Side-chain choices along a shared β-sheet

A glutamine projects from a helix beside an exposed β-strand in the target, a helix-turn-helix transcriptional regulator from Bacteroidales. An 89-residue minibinder reaches this glutamine while pairing its own second strand with the exposed one. All structures and binding effects here are computed, and none of these binders has been made or assayed.

Target sequence: MCLYTPAIGSERSVIVNPVTSKTIYIDDIDSNNILSDREKEILKMIDLGFSSKEISANLNISIFTVSRHRQNILEKLQAKNSLQACCTAKSLKIL

Starting binder: SPEIDLSASIVSRLRKALKAGRPESEVTRVLVGEFRDQVDASDADLRESAESTAKVLARDPGARRVIVLSSSGNVFNIRLNDDGAPPNN

In silico complex, binder last:
């Protein structure tokens, strides 16, 4: 058993939100698990410029469900808006 | 979003200074200079990002990347290179 994190592909990222004083520690291995598959799908569509109505139509889910997923994404990434969320996800190589 | 790349030499030197008891404010000043050389950002963003990075350097010797969600709404992506990292160049 290794005493420390795996070497290959492993990189510890730290998300710092100085406004909320929250800090999130993410290993490379865990980065793909921060967001659910549906959350990643929605965030990819947001990054491509899709509106919530367009996302709702494309995924065949209610606009209220899209809104809930968007809120969950922001909370999980400590982002205050979609732009921060997309930038953070790209920095973590989730997008 | 701006990406800042701190050399392994700088990262090592700053971590050693913090371990030796140098104040975080001293490290922050060095980081502001480094960030200013690499990105065009407000003084407030540079200071906030540098302060956040100094705290990470002090508390997490294994960190390789700091992502700062600035109060102005910007995102700063700071790579902390390491002498032990796989060779890329």
């Amino acid at each position: 058993m290794c005493l420390y994190t795996p070497a290959i592909g492993s990189e510890r990222s730290v998300i710092v939100n100085p406004v909320t004083s929250k800090t999130i520690y993410i290993d490379d291995i865990d980065s793909n698990n921060i967001l659910s598959d549906r959350e990643k799908e929605i965030l990819k569509m947001i990054d491509l410029g899709f509106s919530s109505k367009e996302i709702s139509a494309n995924l065949n889910i209610s606009i209220f469900t899209v809104s809930r997923h968007r809120q969950n994404i922001l909370e999980k990434l400590q982002a205050k808006n979609s732009l921060q969320a997309c930038c953070t996800a790209k920095s973590l190589k989730i997008l | 979003s701006p990406e800042i790349d701190l050399s392994a030499s700088i990262v090592s030197r700053l971590r050693k200074a913090l371990k030796a008891g140098r104040p975080e404010s001293e490290v922050t000043r060095v980081l502001v200079g480094e960030f200013r050389d690499q990105v065009d950002a407000s003084d407030a963003d540079l200071r906030e990002s540098a302060e956040s990075t100094a705290k990470v350097l002090a508390r997490d010797p294994g960190a390789r990347r700091v992502i700062v969600l600035s109060s102005s709404g910007n995102v700063f992506n700071i790579r902390l290179n390491d002498d032990g990292a796989p060779p890329n160049n």

Each step alters the best design so far, and substitutions always refer to the binder.

The first step is Arg65Trp, in the pairing strand. Arg65 forms a salt bridge with target Glu11, rests against Ser13 and shares backbone hydrogen bonds with Arg12 and Val14. Predicted affinity falls. No reliable binding pose emerges, perhaps because the rigid indole is too bulky here.

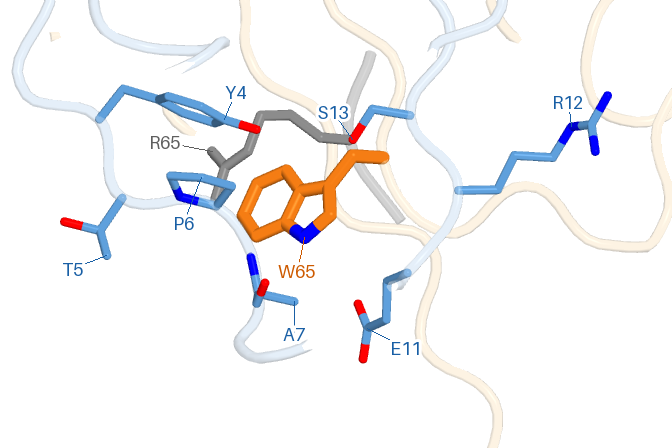
Arg65Trp near target Glu11, Arg12 and Ser13, with the old side chain gray, the new one orange and target residues blue. Only one of the repeated predictions is pictured each time, with dashes for its possible hydrogen bonds; the discussion ignores those that don't recur across predictions.

Val66Tyr and Val75Leu enlarge two strand residues. Val66 grazes target Val14 and Val16, while Val75, in the third strand, lies against target Gln84 and Cys87. The pair is expected to reduce affinity. The binder's placement becomes uncertain, and either larger side chain could be crowding its neighbors.

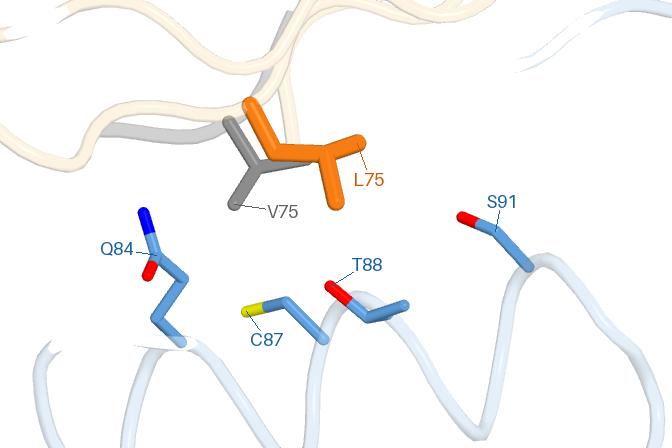
Val75Leu beside target Gln84, Cys87, Thr88 and Ser91.

Arg65Gln replaces the arginine that pairs with target Glu11, and Pro87His changes a tail residue with no lasting target contact. Predicted affinity rises sharply, and both are carried forward. Gln65 gives up the salt bridge but keeps the strand pairing, adding hydrogen bonds to target Ser13 and the backbone of Ser91. Its amide thus links the target's strand and helix. This plausibly explains the gain, although binder His87, still without a steady partner, may contribute.

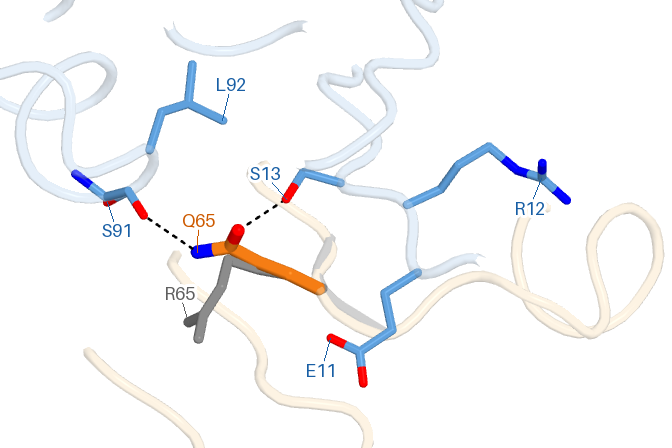
Arg65Gln among target Glu11, Ser13 and Ser91.

Val66Asn comes with Gly73Gln. The valine lightly touches target Val14 and Val16, and the third-strand glycine brushes target Lys80 and Gln84. By the model, this variant is much less likely to bind, and it has no dependable pose. Asparagine may support the strand less well than valine, or position 73 may need glycine's flexibility.

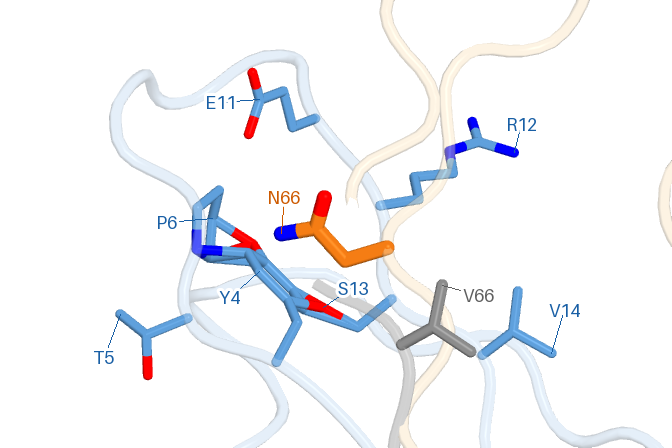
Val66Asn with target Arg12, Ser13 and Val14.

Asp60Met and Val75Ser alter a loop residue that forms a salt bridge with target Arg12 and the valine against target Gln84 and Cys87. Predicted affinity is far lower. Met60 settles against target Val14, Ser75 only skims target Cys87 and Thr88, and binder Asn74 gains a backbone hydrogen bond to target Gln84. These contacts apparently cannot repay the lost charge pair and packing.

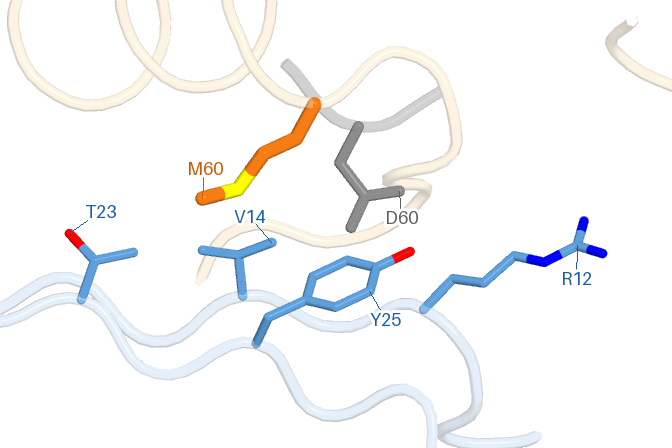
Asp60Met near target Arg12, Val14 and Tyr25.

Next come Ser1Leu, at the terminus touching target Cys87, and Ser52Met, where the binder's third helix meets target Val16. Together they are predicted to weaken binding greatly. The model cannot place the binder with confidence; one possibility is that methionine overfills the space between helix and strand.

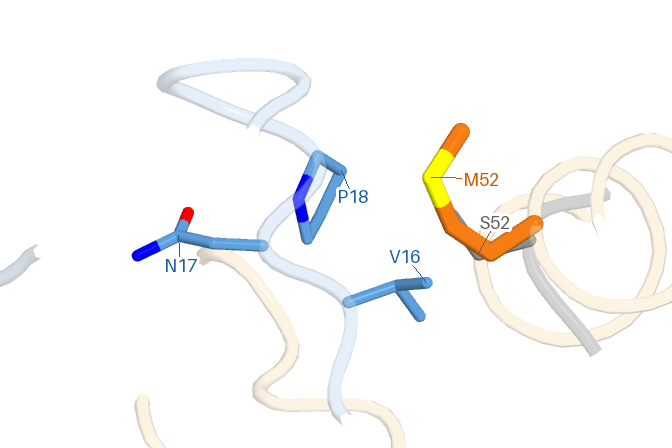
Ser52Met beside target Val16, Asn17 and Pro18.

Ser72Arg and Gly73Ala change the entry to the third strand, where both original residues graze target Lys80 and the glycine also brushes Gln84. Predicted affinity falls steeply, with no convincing complex. Arginine may repel the lysine, or alanine may strain the turn.

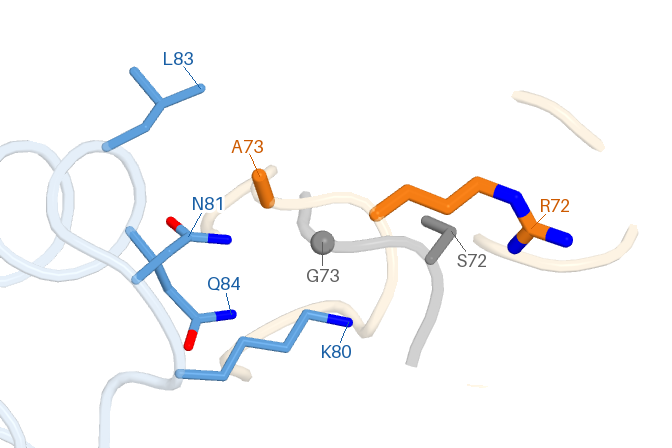
Ser72Arg and Gly73Ala near target Lys80 and Gln84.

Arg59Tyr replaces a third-helix residue that has no steady contact with the target. This substitution alone is expected to reduce affinity greatly, and the pose becomes uncertain. The interface contacts do not explain why.

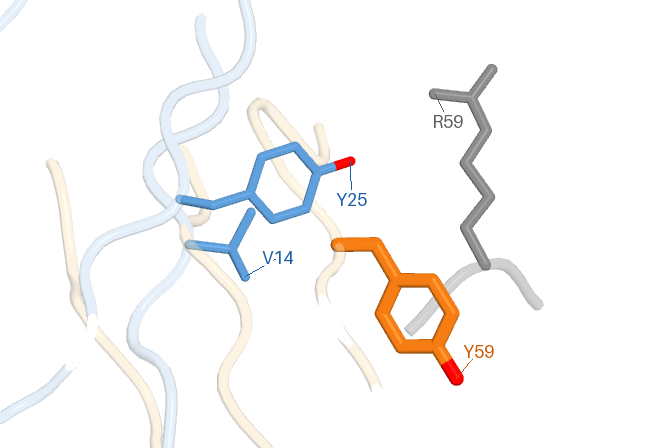
Arg59Tyr laid onto the earlier design's pose, with target Val14 and Tyr25.

Ser52Ala and Ser70Thr modify the serine against target Val16 and the serine whose backbone bonds to target Gln84. Predicted affinity is about the same, and neither is kept. Ala52 still meets the valine, suggesting that the hydroxyl is dispensable there, while Thr70 only grazes the glutamine. Binder Leu69 trades target Ile15 and Gln78 for Ala79, and binder Glu48 leaves target Pro18.

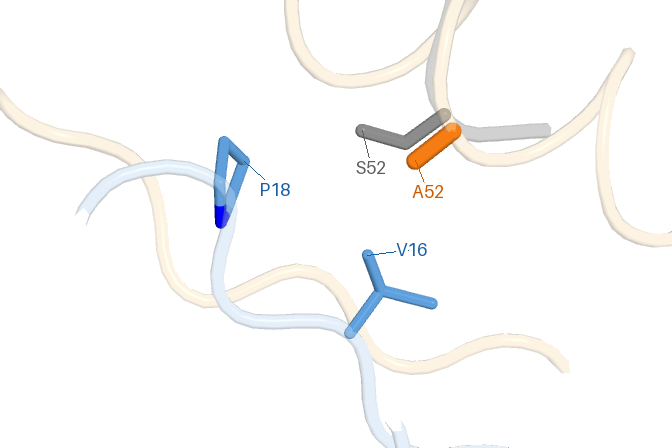
Ser52Ala beside target Val16 and Pro18.

Ser71Ala changes a loop residue whose backbone bonds to target Lys80, and Pro86Asp changes a tail residue without a steady target partner. Predicted affinity is higher, so both join the best design so far. Ala71 retains the bond, which needs no particular side chain, and Asp86 finds no lasting contact. The contacts leave this gain unexplained.

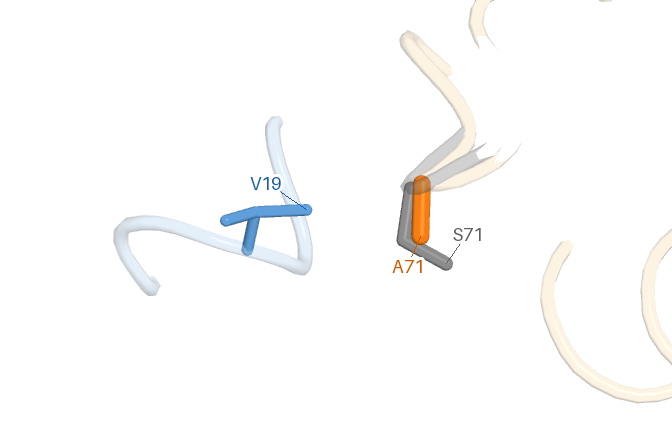
Ser71Ala near target Val19.

Ile67Gln and Val75Asn exchange branched hydrocarbons for amides. Ile67 pairs through its backbone with target Val14 and Val16 and nestles against Ile15, Ser91 and Leu92; Val75 covers target Gln84 and Cys87. The model finds the variant far less likely to bind and offers no secure pose. Burying amides without suitable hydrogen-bond partners is a likely cost.

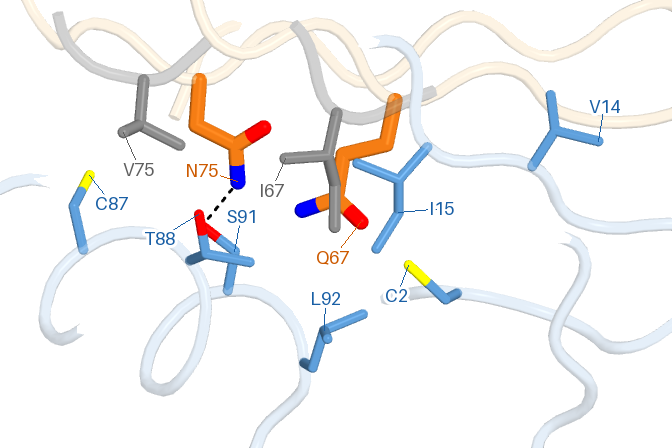
Ile67Gln and Val75Asn among target Ile15, Cys87, Ser91 and Leu92.

Arg64Glu reverses the charge of a loop residue that touches target Glu11 and pairs with the backbone of Arg12. With it, Ile67Val shortens the side chain against target Ser91 and Leu92. Predicted affinity is much lower, and the binding arrangement is unresolved. Repulsion between glutamates, a gap left by the missing carbon, or both could be responsible.

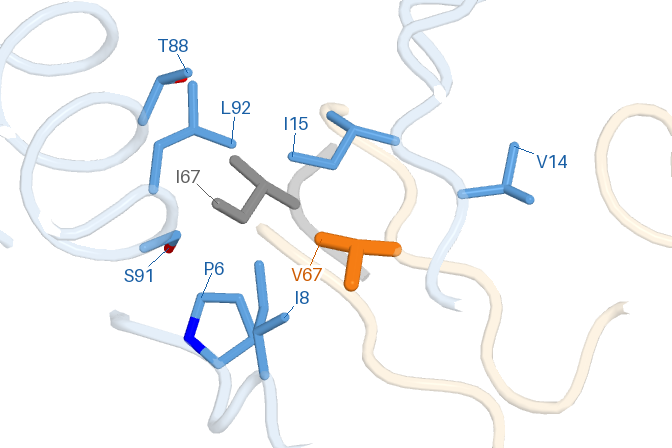
Ile67Val near target Ile15, Ser91 and Leu92.

Gln65Arg and Ala71Ser restore two starting residues, replacing the glutamine bonded to target Ser13 and Ser91 and the alanine bonded to target Lys80. The reversal is predicted to weaken binding markedly. Arg65 keeps the strand pairing but neither makes the glutamine's extra bonds nor regains its salt bridge. Ser71 merely brushes target Val19 and Lys80, and binder Ser70 loses its bond to target Gln84, so both ends of the strand seem to loosen.

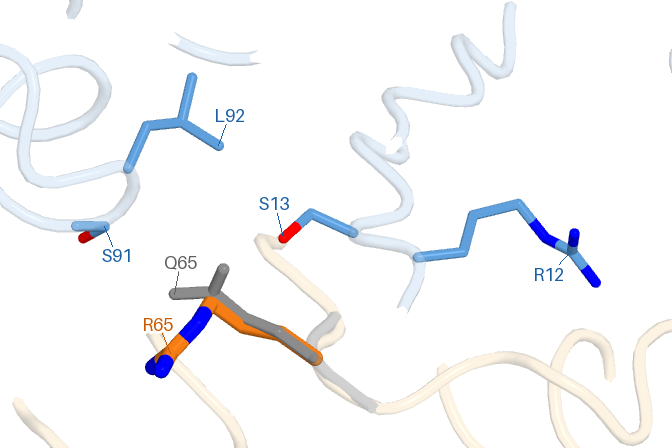
Gln65Arg with target Arg12, Ser13, Ser91 and Leu92.

Gln65Arg is next combined with Lys19Arg, pairing the same bridging position with a first-helix residue that lacks steady target contact. Predicted affinity falls a long way, and no trustworthy pose remains. Neither this step nor the previous one isolates position 65, but their shared substitution suggests that glutamine suits it better.

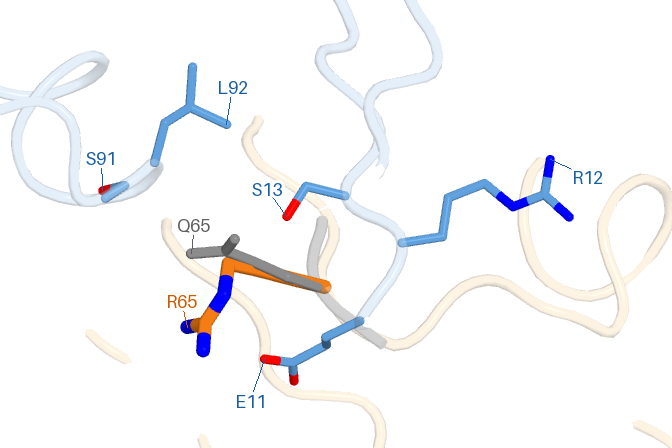
Gln65Arg near target Glu11, Ser13 and Ser91.

Glu48Lys alters the third-helix residue against target Pro18, while Gly73Leu replaces the glycine near target Lys80 and Gln84. The combination is expected to reduce affinity severely. The binder shifts, and neither new residue holds a target contact. Binder Arg64 gains a salt bridge with target Glu11, and binder Gln65 bonds to the backbone of target Ala7 and Gly9. However, binder Gln65 and Ile67 both lose target Ser91, suggesting a poorer grip on the helix.

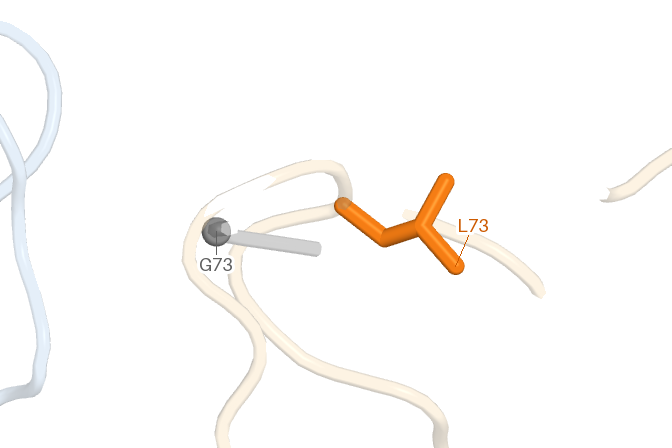
Gly73Leu with the old binder laid onto the new pose and no target residue close enough to draw.

Val75His puts an imidazole in place of the valine against target Gln84 and Cys87. By the model, the binder is much less likely to bind, and its position is poorly defined. This patch of helix probably favors a compact, nonpolar partner over a polar ring.

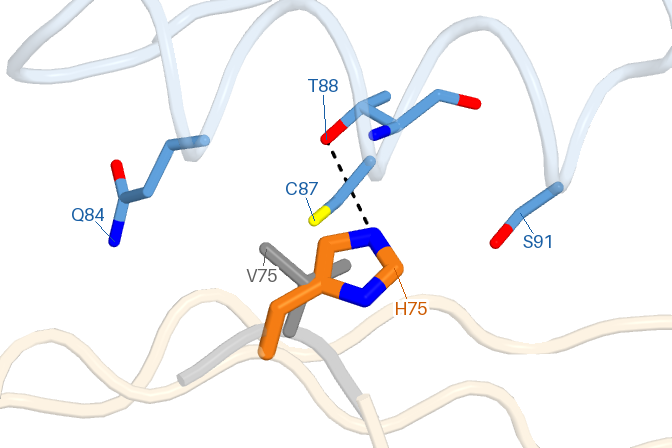
Val75His beside target Gln84, Cys87 and Thr88.

Leu69Asn changes a pairing-strand residue that contacts target Ile15, Asn17, Gln78 and Gln84 and bonds to the backbone of Val16. Predicted affinity rises, and the substitution is kept. Asn69 preserves the backbone pairing and the contact with target Gln84, adding hydrogen bonds to target Thr88 and the backbones of Leu77 and Gln78. Elsewhere, binder Asn74 bonds to target Gln84, while binder Ser1 and Ile67 release target Cys87 and Ile15, respectively. The amide likely satisfies polar groups that leucine could only cover.

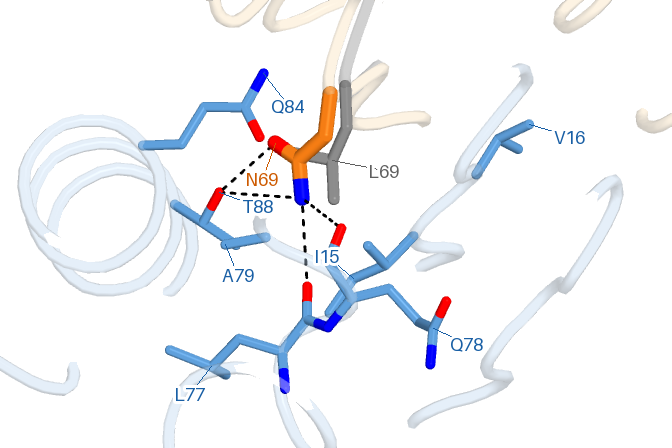
Leu69Asn among target Leu77, Gln78, Gln84 and Thr88.

Val68Ile lengthens the strand residue resting on target Pro18. Predicted affinity is essentially unchanged, and valine stays. Isoleucine meets the same proline, so its extra carbon appears to add little.

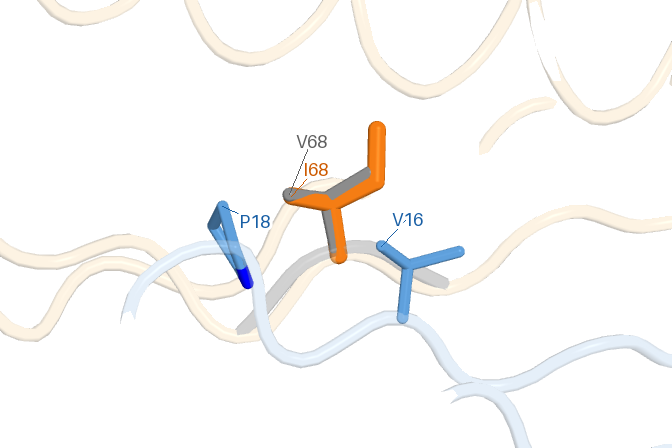
Val68Ile beside target Val16 and Pro18.

Asp60Glu extends the acid that pairs with target Arg12 and now also touches Tyr25, while Gly73Pro stiffens the position near target Lys80 and Gln84. The pair is predicted to weaken binding. Glu60 keeps the salt bridge and tyrosine contact, Pro73 grazes the same residues as glycine, and binder Ile67 regains target Ile15. The contacts show no clear cause, though proline may strain the backbone.

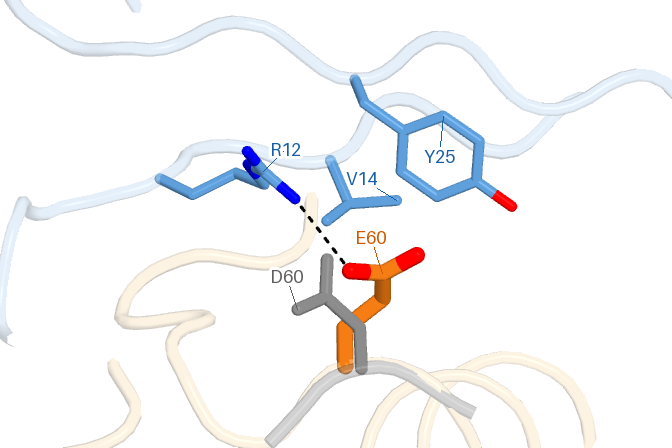
Asp60Glu near target Arg12, Val14 and Tyr25.

The best design overall carries Arg65Gln, Leu69Asn, Ser71Ala, Pro86Asp and Pro87His. Its predicted affinity is far higher than that of the starting binder, and its interface is modelled with confidence.

Final binder: SPEIDLSASIVSRLRKALKAGRPESEVTRVLVGEFRDQVDASDADLRESAESTAKVLARDPGARQVIVNSASGNVFNIRLNDDGADHNN

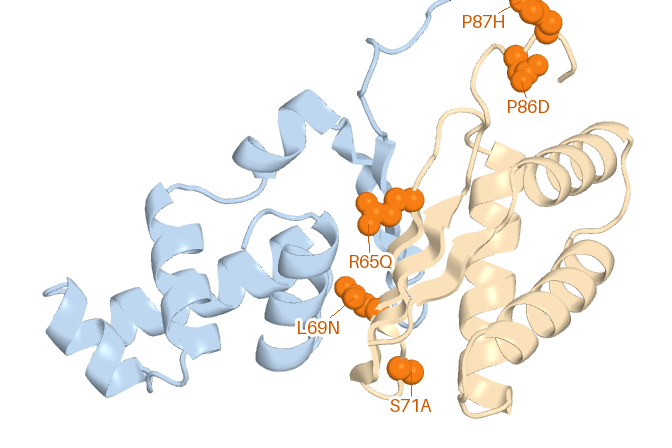
The whole final complex, with the target pale blue, the binder pale orange and side chains that differ from the start as orange spheres.

For this target, the predictions favor backbone pairing through binder positions 64, 65, 67 and 69, with side chains that also reach the target's helix. Neutral amides suit positions 65 and 69, where hydrogen-bond partners await; the evidence is most direct for Asn69. Branched nonpolar residues, Ile67 and Val75, suit the helix face. Around this core, the favored binder keeps an acid at 60 for target Arg12, a small residue at 52, valine or isoleucine at 68, and backbone bonds from 70, 71 and 74 to target Gln84 or Lys80.

The predictions argue against tryptophan or arginine at binder position 65, histidine at 75 and tyrosine at 59. They also discourage replacing binder Val66, Ile67 or Gly73, although those positions change only alongside others, so their individual roles remain inferred.